# Designing a nanobody against crystal protein ET79

Target, from Pseudomonas ET79 protein: MAARSVDVYFENYLNYSLSLKQDSLKLDHGIWDIYPPQKIVQADSGTPGKGHWKTESDGFATGTEGSCTYAFYDAAADQICYVNVHWDDPYAGSNEYDITTDSVNAKVSYSGGDGDNASVTFKIEPR

Starting nanobody: QVQLQESGGGLVQPGGSLRLSCTASESLSRLYSVGWYRQISGKERELVARIYGGGDSTDYSDSVKGRFTITRDNTKNTVYLQMNSLKRGDTAVYYCNAITLKRRTFQDIWGQGTQVTVSS

Modelled complex:
């Protein structure tokens, strides 16, 4: 059992699919146990498109920390927009999570994520 | 260290079929992608098909779309390439490839290669 792990769940409530920006995968600490999907599909009749990935600590006295970026075409803004996801489950200190987007028509949030073997859910929704 | 063991190559007539197998020494979910490249004699190694560890996403080269299908069996840590409607131009050494992220960089892991020969 790894000393630290993060299961990341992603819920996409937009009517746009999210595509993984391939050069965005970063893992500052730990190893990938499950890689992020190439695509998180758009919502269907109120059911969000879902993604799941997992990282874990690699060795003694270390945590896990990573980030990735998804892209979508925001038709209302006629622009390609990004959603950036960051997770950090350190060996010492509190877990930290961040999600941002440059889309004025979307809002982002997260919930959960406490503990050494954490589960966090990130969301993107229409504003 | 992840190891890849390939099998399934051989001699086949045009229009025939073969299935290649690639078994990884660890869980496929810990690999960014697993797939197949081929090297046609006198040419550079080229992507044939790839399946990603997260989700069910796949990529195919244009030259094989509709004829080749990549699938996986996570319980056997094995990726399959079903090759149908084979043509003489498919003759090549086929290499299993896995990509993993170790520390800061993506790294390729290669199998030994298996020969596929399409000839009458």
């Amino acid at each position: 059992m790894a000393a630290r792990s993060v299961d990341v769940y992603f819920e996409n409530y937009l009517n746009y699919s999210l595509s993984l920006k391939q050069d965005s995968l970063k893992l500052d600490h730990g190893i990938w146990d499950i890689y992020p999907p190439q695509k998180i599909v758009q919502a269907d009749s109120g059911t969000p498109g879902k993604g799941h990935w997992k990282t874990e600590s690699d060795g003694f006295a270390t945590g896990t920390e990573g980030s990735c970026t998804y892209a979508f075409y925001d038709a209302a803004a006629d622009q390609i927009c990004y959603v950036n996801v960051h997770w950090d489950d350190p060996y010492a200190g509190s877990n930290e999570y961040d999600i941002t987007t440059d889309s004025v028509n979307a809002k982002v949030s997260y919930s959960g994520g406490d503990g050494d073997n954490a589960s966090v859910t990130f969301k993107i929704e229409p504003r | 260290q992840v190891q890849l063991q390939e099998s399934g190559g051989g001699l086949v007539q045009p229009g025939g079929s073969l299935r290649l197998s690639c078994t990884a020494s660890e869980s496929l979910s810990r690999l960014y992608s697993v797939g197949w490249y081929r090297q046609i004699s006198g040419k550079e190694r080229e992507l044939v098909a790839r399946i990603y560890g997260g989700g069910d996403s796949t990529d195919y080269s244009d030259s094989v779309k509709g004829r080749f299908t990549i699938t996986r069996d996570n319980t056997k840590n094995t990726v399959y390439l079903q090759m149908n409607s084979l043509k003489r131009g498919d003759t090549a050494v086929y290499y299993c490839n896995a990509i993993t992220l170790k520390r800061r960089t993506f790294q390729d892991i290669w199998g030994q290669g298996t020969q596929v020969t399409v000839s009458s």

The site comprises target Gln22 in a helix, the strand residues Lys26 to Asp28, Ile31 to Tyr35 and Glu56, and the loop residues Leu25 and Pro36 to Gln38. Numbering is sequential along each chain, not by an antibody scheme. Nothing here is measured: structures and outcomes are all computed.

Each variant is compared with its parent, the best design so far. Replacements are always in the nanobody.

## 1. Position 54

Q: Gly54 in CDR2 grazes target Tyr35 to Gln38. Does phenylalanine in its place leave binding intact?

A: No, predicted binding is badly impaired, and no reliable complex emerges. The ring may lack room, or the loop may need glycine's flexibility.

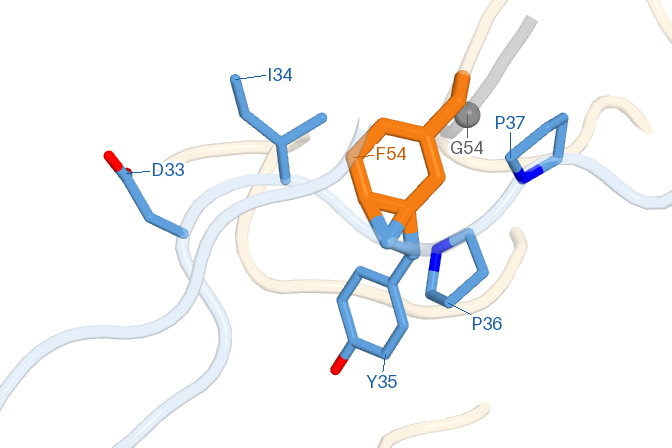
Phenylalanine (orange) in place of Gly54 (gray), with target Asp33 to Pro37 (blue). Only one of the repeated predictions is pictured each time, with dashes for its possible hydrogen bonds; some don't hold up in repeat predictions, and the text doesn't count them.

## 2. Position 106

Q: Phe106 in CDR3 only brushes target Gln22. Keep or cut tryptophan in its place?

A: Keep; predicted binding improves greatly, making this the parent. Trp106 packs against target Gln22 and Leu25, and nanobody Arg104 gains a salt bridge to target Asp28. The larger ring probably reaches surface that phenylalanine leaves uncovered.

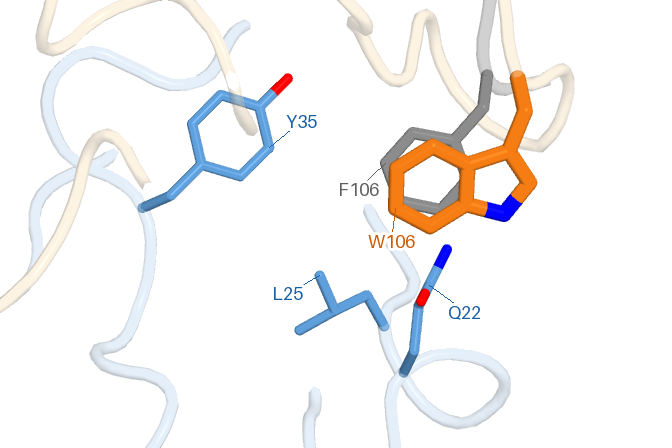
Tryptophan in place of Phe106, with target Gln22, Leu25 and Tyr35.

## 3. Positions 54 and 55

Q: Gly54 skims target Tyr35 to Gln38, and Gly55 skims Pro37. Would tryptophan and methionine, respectively, raise or lower binding?

A: Lower it sharply, by prediction, leaving the placement uncertain. Bulk again seems unwelcome in this loop, though methionine's share is unknown.

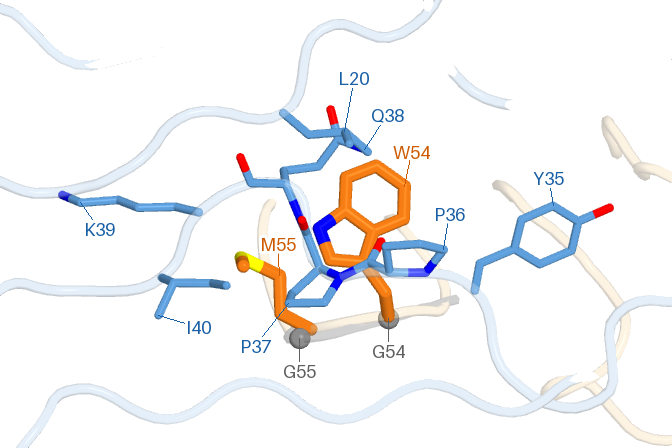
Tryptophan and methionine in place of Gly54 and Gly55, overlaid on the parent's pose near target Tyr35 to Ile40.

## 4. Position 101

Q: Leu101 in CDR3 packs against target Leu25 and Trp32, and its backbone hydrogen-bonds to Tyr35. With proline in its place, is binding stronger or weaker?

A: Much weaker, as modelled, with no dependable arrangement. Proline lacks a backbone NH and leucine's reach, so it may sacrifice both bond and packing.

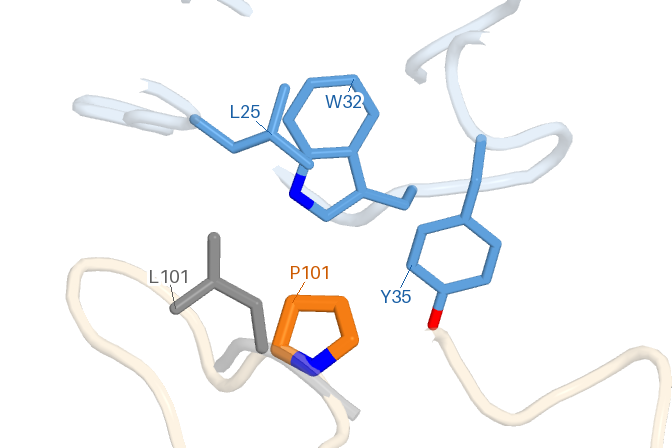
Proline in place of Leu101, with target Leu25, Trp32 and Tyr35.

## 5. Positions 100 and 106

Q: Thr100 grazes target Tyr35, while Trp106 rests on Gln22 and Leu25. Which way would aspartate at 100 and phenylalanine at 106 move binding?

A: Steeply downward in the prediction, which finds no convincing complex. Undoing variant 2 probably costs packing; a charge beside the target's tyrosine may add to the loss.

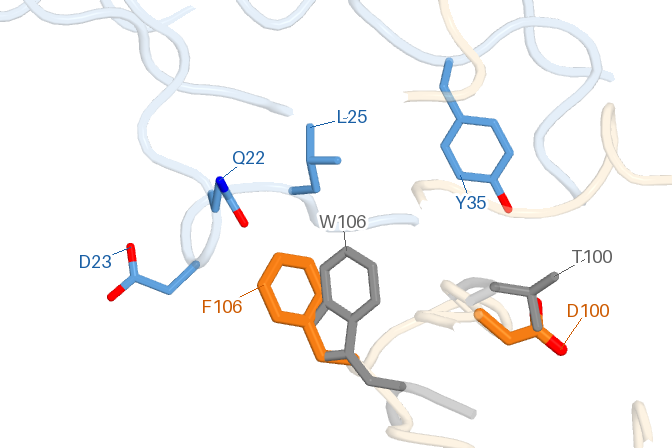
Aspartate and phenylalanine in place of Thr100 and Trp106, with target Gln22, Leu25 and Tyr35.

## 6. Position 32

Q: Tyr32 in CDR1 lies against target Gln22, Leu25 and Tyr35 and hydrogen-bonds to Gln38. Does glycine in its place preserve binding?

A: No, computed binding falls drastically and the docking becomes uncertain. Removing the ring likely hollows out the interface.

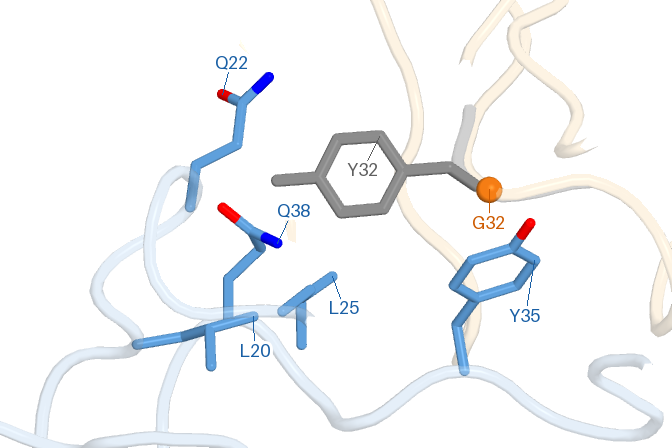
Glycine in place of Tyr32, overlaid on the parent's pose near target Gln22, Leu25, Tyr35 and Gln38.

## 7. Position 52

Q: Tyr52 in CDR2 packs against target Gln38. What is the call on isoleucine in its place?

A: Cut; predicted binding worsens greatly. Ile52 still meets target Gln38, and nanobody Arg104 no longer sits near the like-charged target Lys26, so contacts do not explain the loss. A flat ring may suit glutamine's amide better.

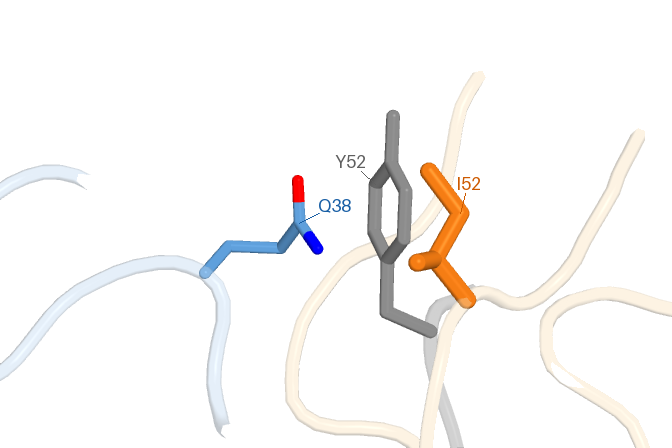
Isoleucine in place of Tyr52, with target Gln38.

## 8. Positions 31 and 32

Q: Leu31 brushes target Tyr35, and Tyr32 contacts Gln22, Leu25, Tyr35 and Gln38. Would arginine at 31 and tryptophan at 32 raise or lower binding?

A: They are expected to lower it greatly, and no trustworthy complex forms. Added charge or bulk could be responsible; the pair cannot be separated.

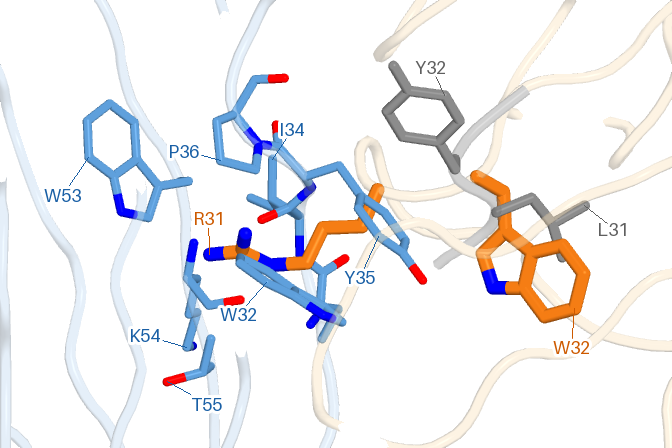
Arginine and tryptophan in place of Leu31 and Tyr32, overlaid on the parent's pose near target Trp32 to Pro36.

## 9. Positions 52 and 104

Q: Tyr52 rests on target Gln38; Arg104 in CDR3 pairs with target Asp28, close to Lys26. Is binding stronger or weaker with leucine at 52 and tyrosine at 104?

A: Far weaker, by prediction. Leu52 keeps the contact, Tyr104 hydrogen-bonds to target Asp28, and nanobody Asp56 newly touches target Pro37 and bonds to Gln38's backbone. These apparently cannot offset losing the ring at 52, the salt bridge, or both.

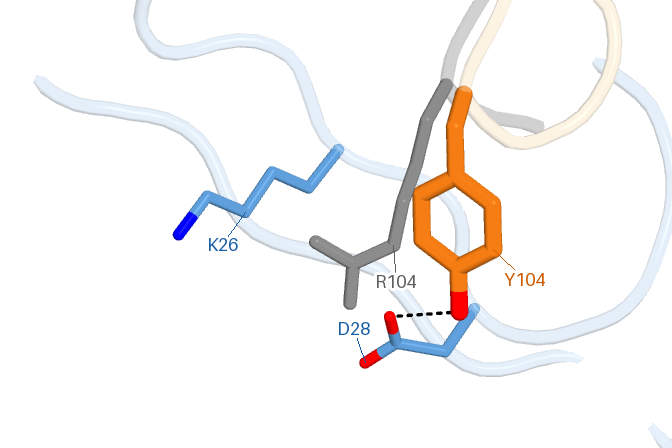
Tyrosine in place of Arg104, with target Lys26 and Asp28.

## 10. Positions 30 and 104

Q: Arg30 in CDR1 forms salt bridges with target Asp33 and Glu56, as Arg104 does with Asp28. Where would histidine at 30 and isoleucine at 104 take binding?

A: Downward, as computed. His30 packs against and hydrogen-bonds to target Asp33, while Ile104 finds no lasting partner. Losing charge pairing at both acidic spots is the likely cause.

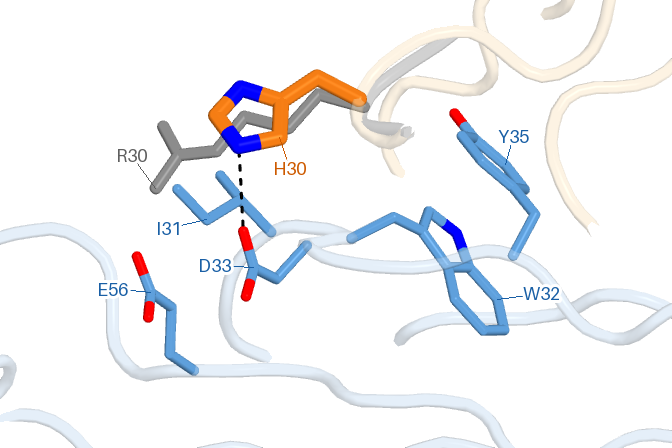
Histidine in place of Arg30, with target Asp33 and Glu56.

## 11. Positions 29 and 30

Q: Ser29 hydrogen-bonds to target Asp33's backbone and touches Ile34; Arg30 pairs with Asp33 and Glu56. Does asparagine in place of each leave binding intact?

A: No, modelled binding suffers severely. Asn29 keeps only the packing, and Asn30 merely skims target Trp32, Asp33 and Tyr35. The missing hydrogen bond and salt bridges may both matter.

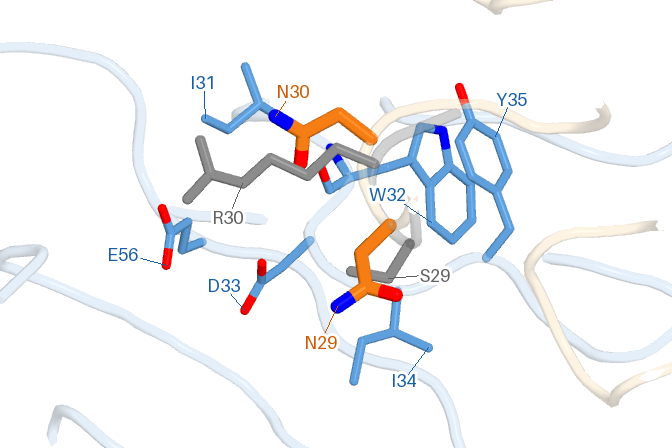
Asparagines in place of Ser29 and Arg30, with target Asp33, Ile34 and Glu56.

## 12. Position 103

Q: Arg103 in CDR3 grazes target Leu27 and Asp28. Lysine in its place: keep, cut or indifferent?

A: Indifferent; predicted binding is about flat, and the parent stays. Lysine retains the charge and the same glancing contacts, which probably explains the tolerance.

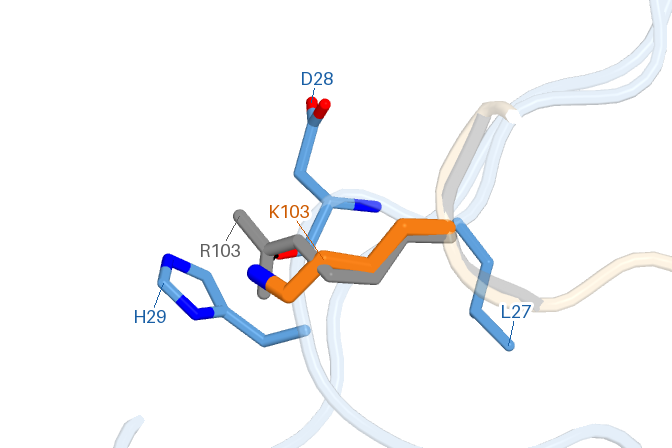
Lysine in place of Arg103, with target Leu27 and Asp28.

## 13. Positions 57 and 104

Q: Ser57 in CDR2 touches target Gln38, and Arg104 pairs with Asp28. Would tyrosine in place of both raise or lower binding?

A: Most likely lower it by a wide margin; the model cannot settle on a complex. Crowding at 57 may compound the removal of arginine's charge.

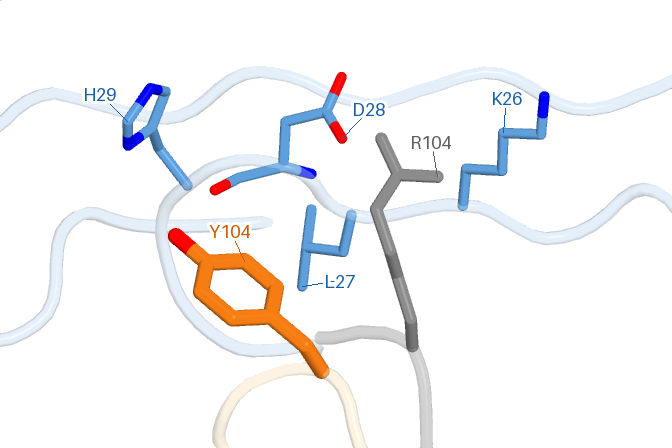
Tyrosine in place of Arg104, overlaid on the parent's pose near target Lys26 to His29.

## 14. Positions 32 and 104

Q: Tyr32 packs on target Gln22, Leu25 and Tyr35 and bonds to Gln38; Arg104 pairs with Asp28. With tryptophan at 32 and histidine at 104, is binding stronger or weaker?

A: Weaker, in the model. Trp32 extends its packing to target Leu20 and Gln38 but loses the hydrogen bond. His104 only brushes target Leu27 and Asp28, and nanobody Leu101 leaves target Trp32. Broader packing apparently cannot repay these losses.

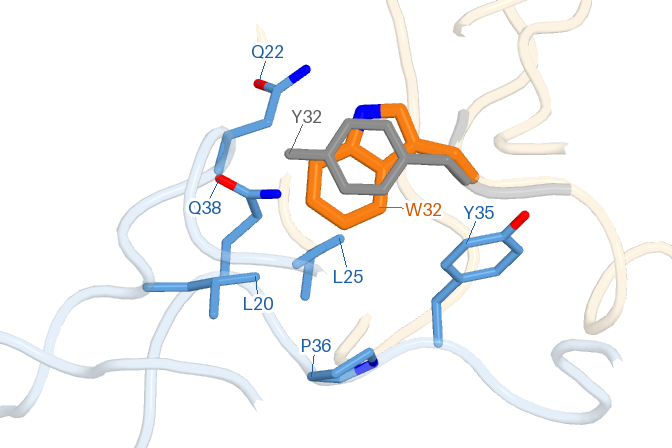
Tryptophan in place of Tyr32, with target Leu20, Gln22, Leu25, Tyr35 and Gln38.

## 15. Position 52

Q: Tyr52 lies against target Gln38. In what direction, if any, would phenylalanine in its place move binding?

A: Upward, by prediction, and this becomes the parent. Phe52 makes the same contact, so the gain has no obvious source. Considering the isoleucine and leucine variants, the ring seems useful and the hydroxyl dispensable.

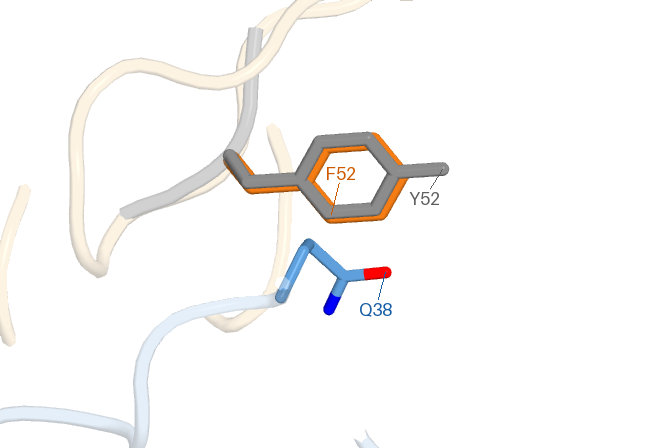
Phenylalanine in place of Tyr52, with target Gln38.

## 16. Positions 57 and 100

Q: Ser57 touches target Gln38, and Thr100 grazes Tyr35. Do glycine at 57 and valine at 100 leave binding intact?

A: Yes, they improve predicted binding and are carried forward. Gly57 has no persistent contact, Val100 still grazes target Tyr35, and nanobody Ser29 gains a backbone-to-backbone hydrogen bond with that tyrosine. The loops may settle better, but neither replacement can be credited alone.

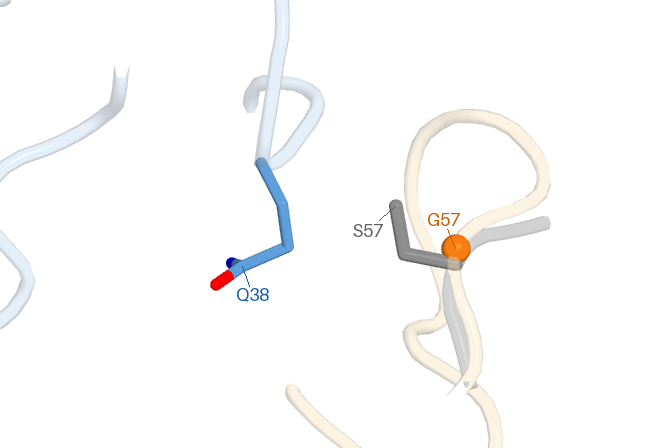
Glycine in place of Ser57, with target Gln38.

## The resulting design

Variant 16 is the best overall, carrying Phe52, Gly57, Val100 and Trp106. It is predicted to bind far better than the start, with a confidently modelled interface.

Final sequence: QVQLQESGGGLVQPGGSLRLSCTASESLSRLYSVGWYRQISGKERELVARIFGGGDGTDYSDSVKGRFTITRDNTKNTVYLQMNSLKRGDTAVYYCNAIVLKRRTWQDIWGQGTQVTVSS

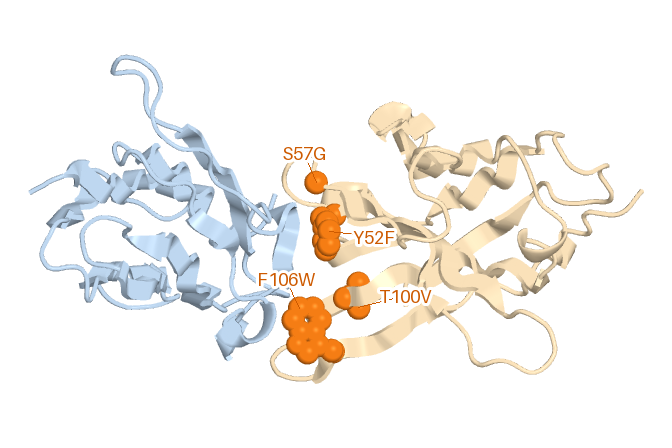
The final complex, with the target pale blue, the nanobody pale orange and the changed side chains as orange spheres.

## What this target wants

The predictions favor rings and nonpolar side chains around target Gln22, Leu25 and Tyr35: nanobody Tyr32, which also hydrogen-bonds to Gln22 and Gln38, Leu101 with its backbone bond to Tyr35, and Trp106. Against target Gln38, they prefer phenylalanine at 52.

They also favor keeping Ser29 for its bonds to the target backbone, Arg30 for target Asp33 and Glu56, and Arg104 for target Asp28, although none of these was replaced alone. Position 103 accepts arginine or lysine, and Gly57 with Val100 helps as a pair.

They argue against bulky rings at 54, glycine at 32, proline at 101 and branched aliphatic side chains at 52.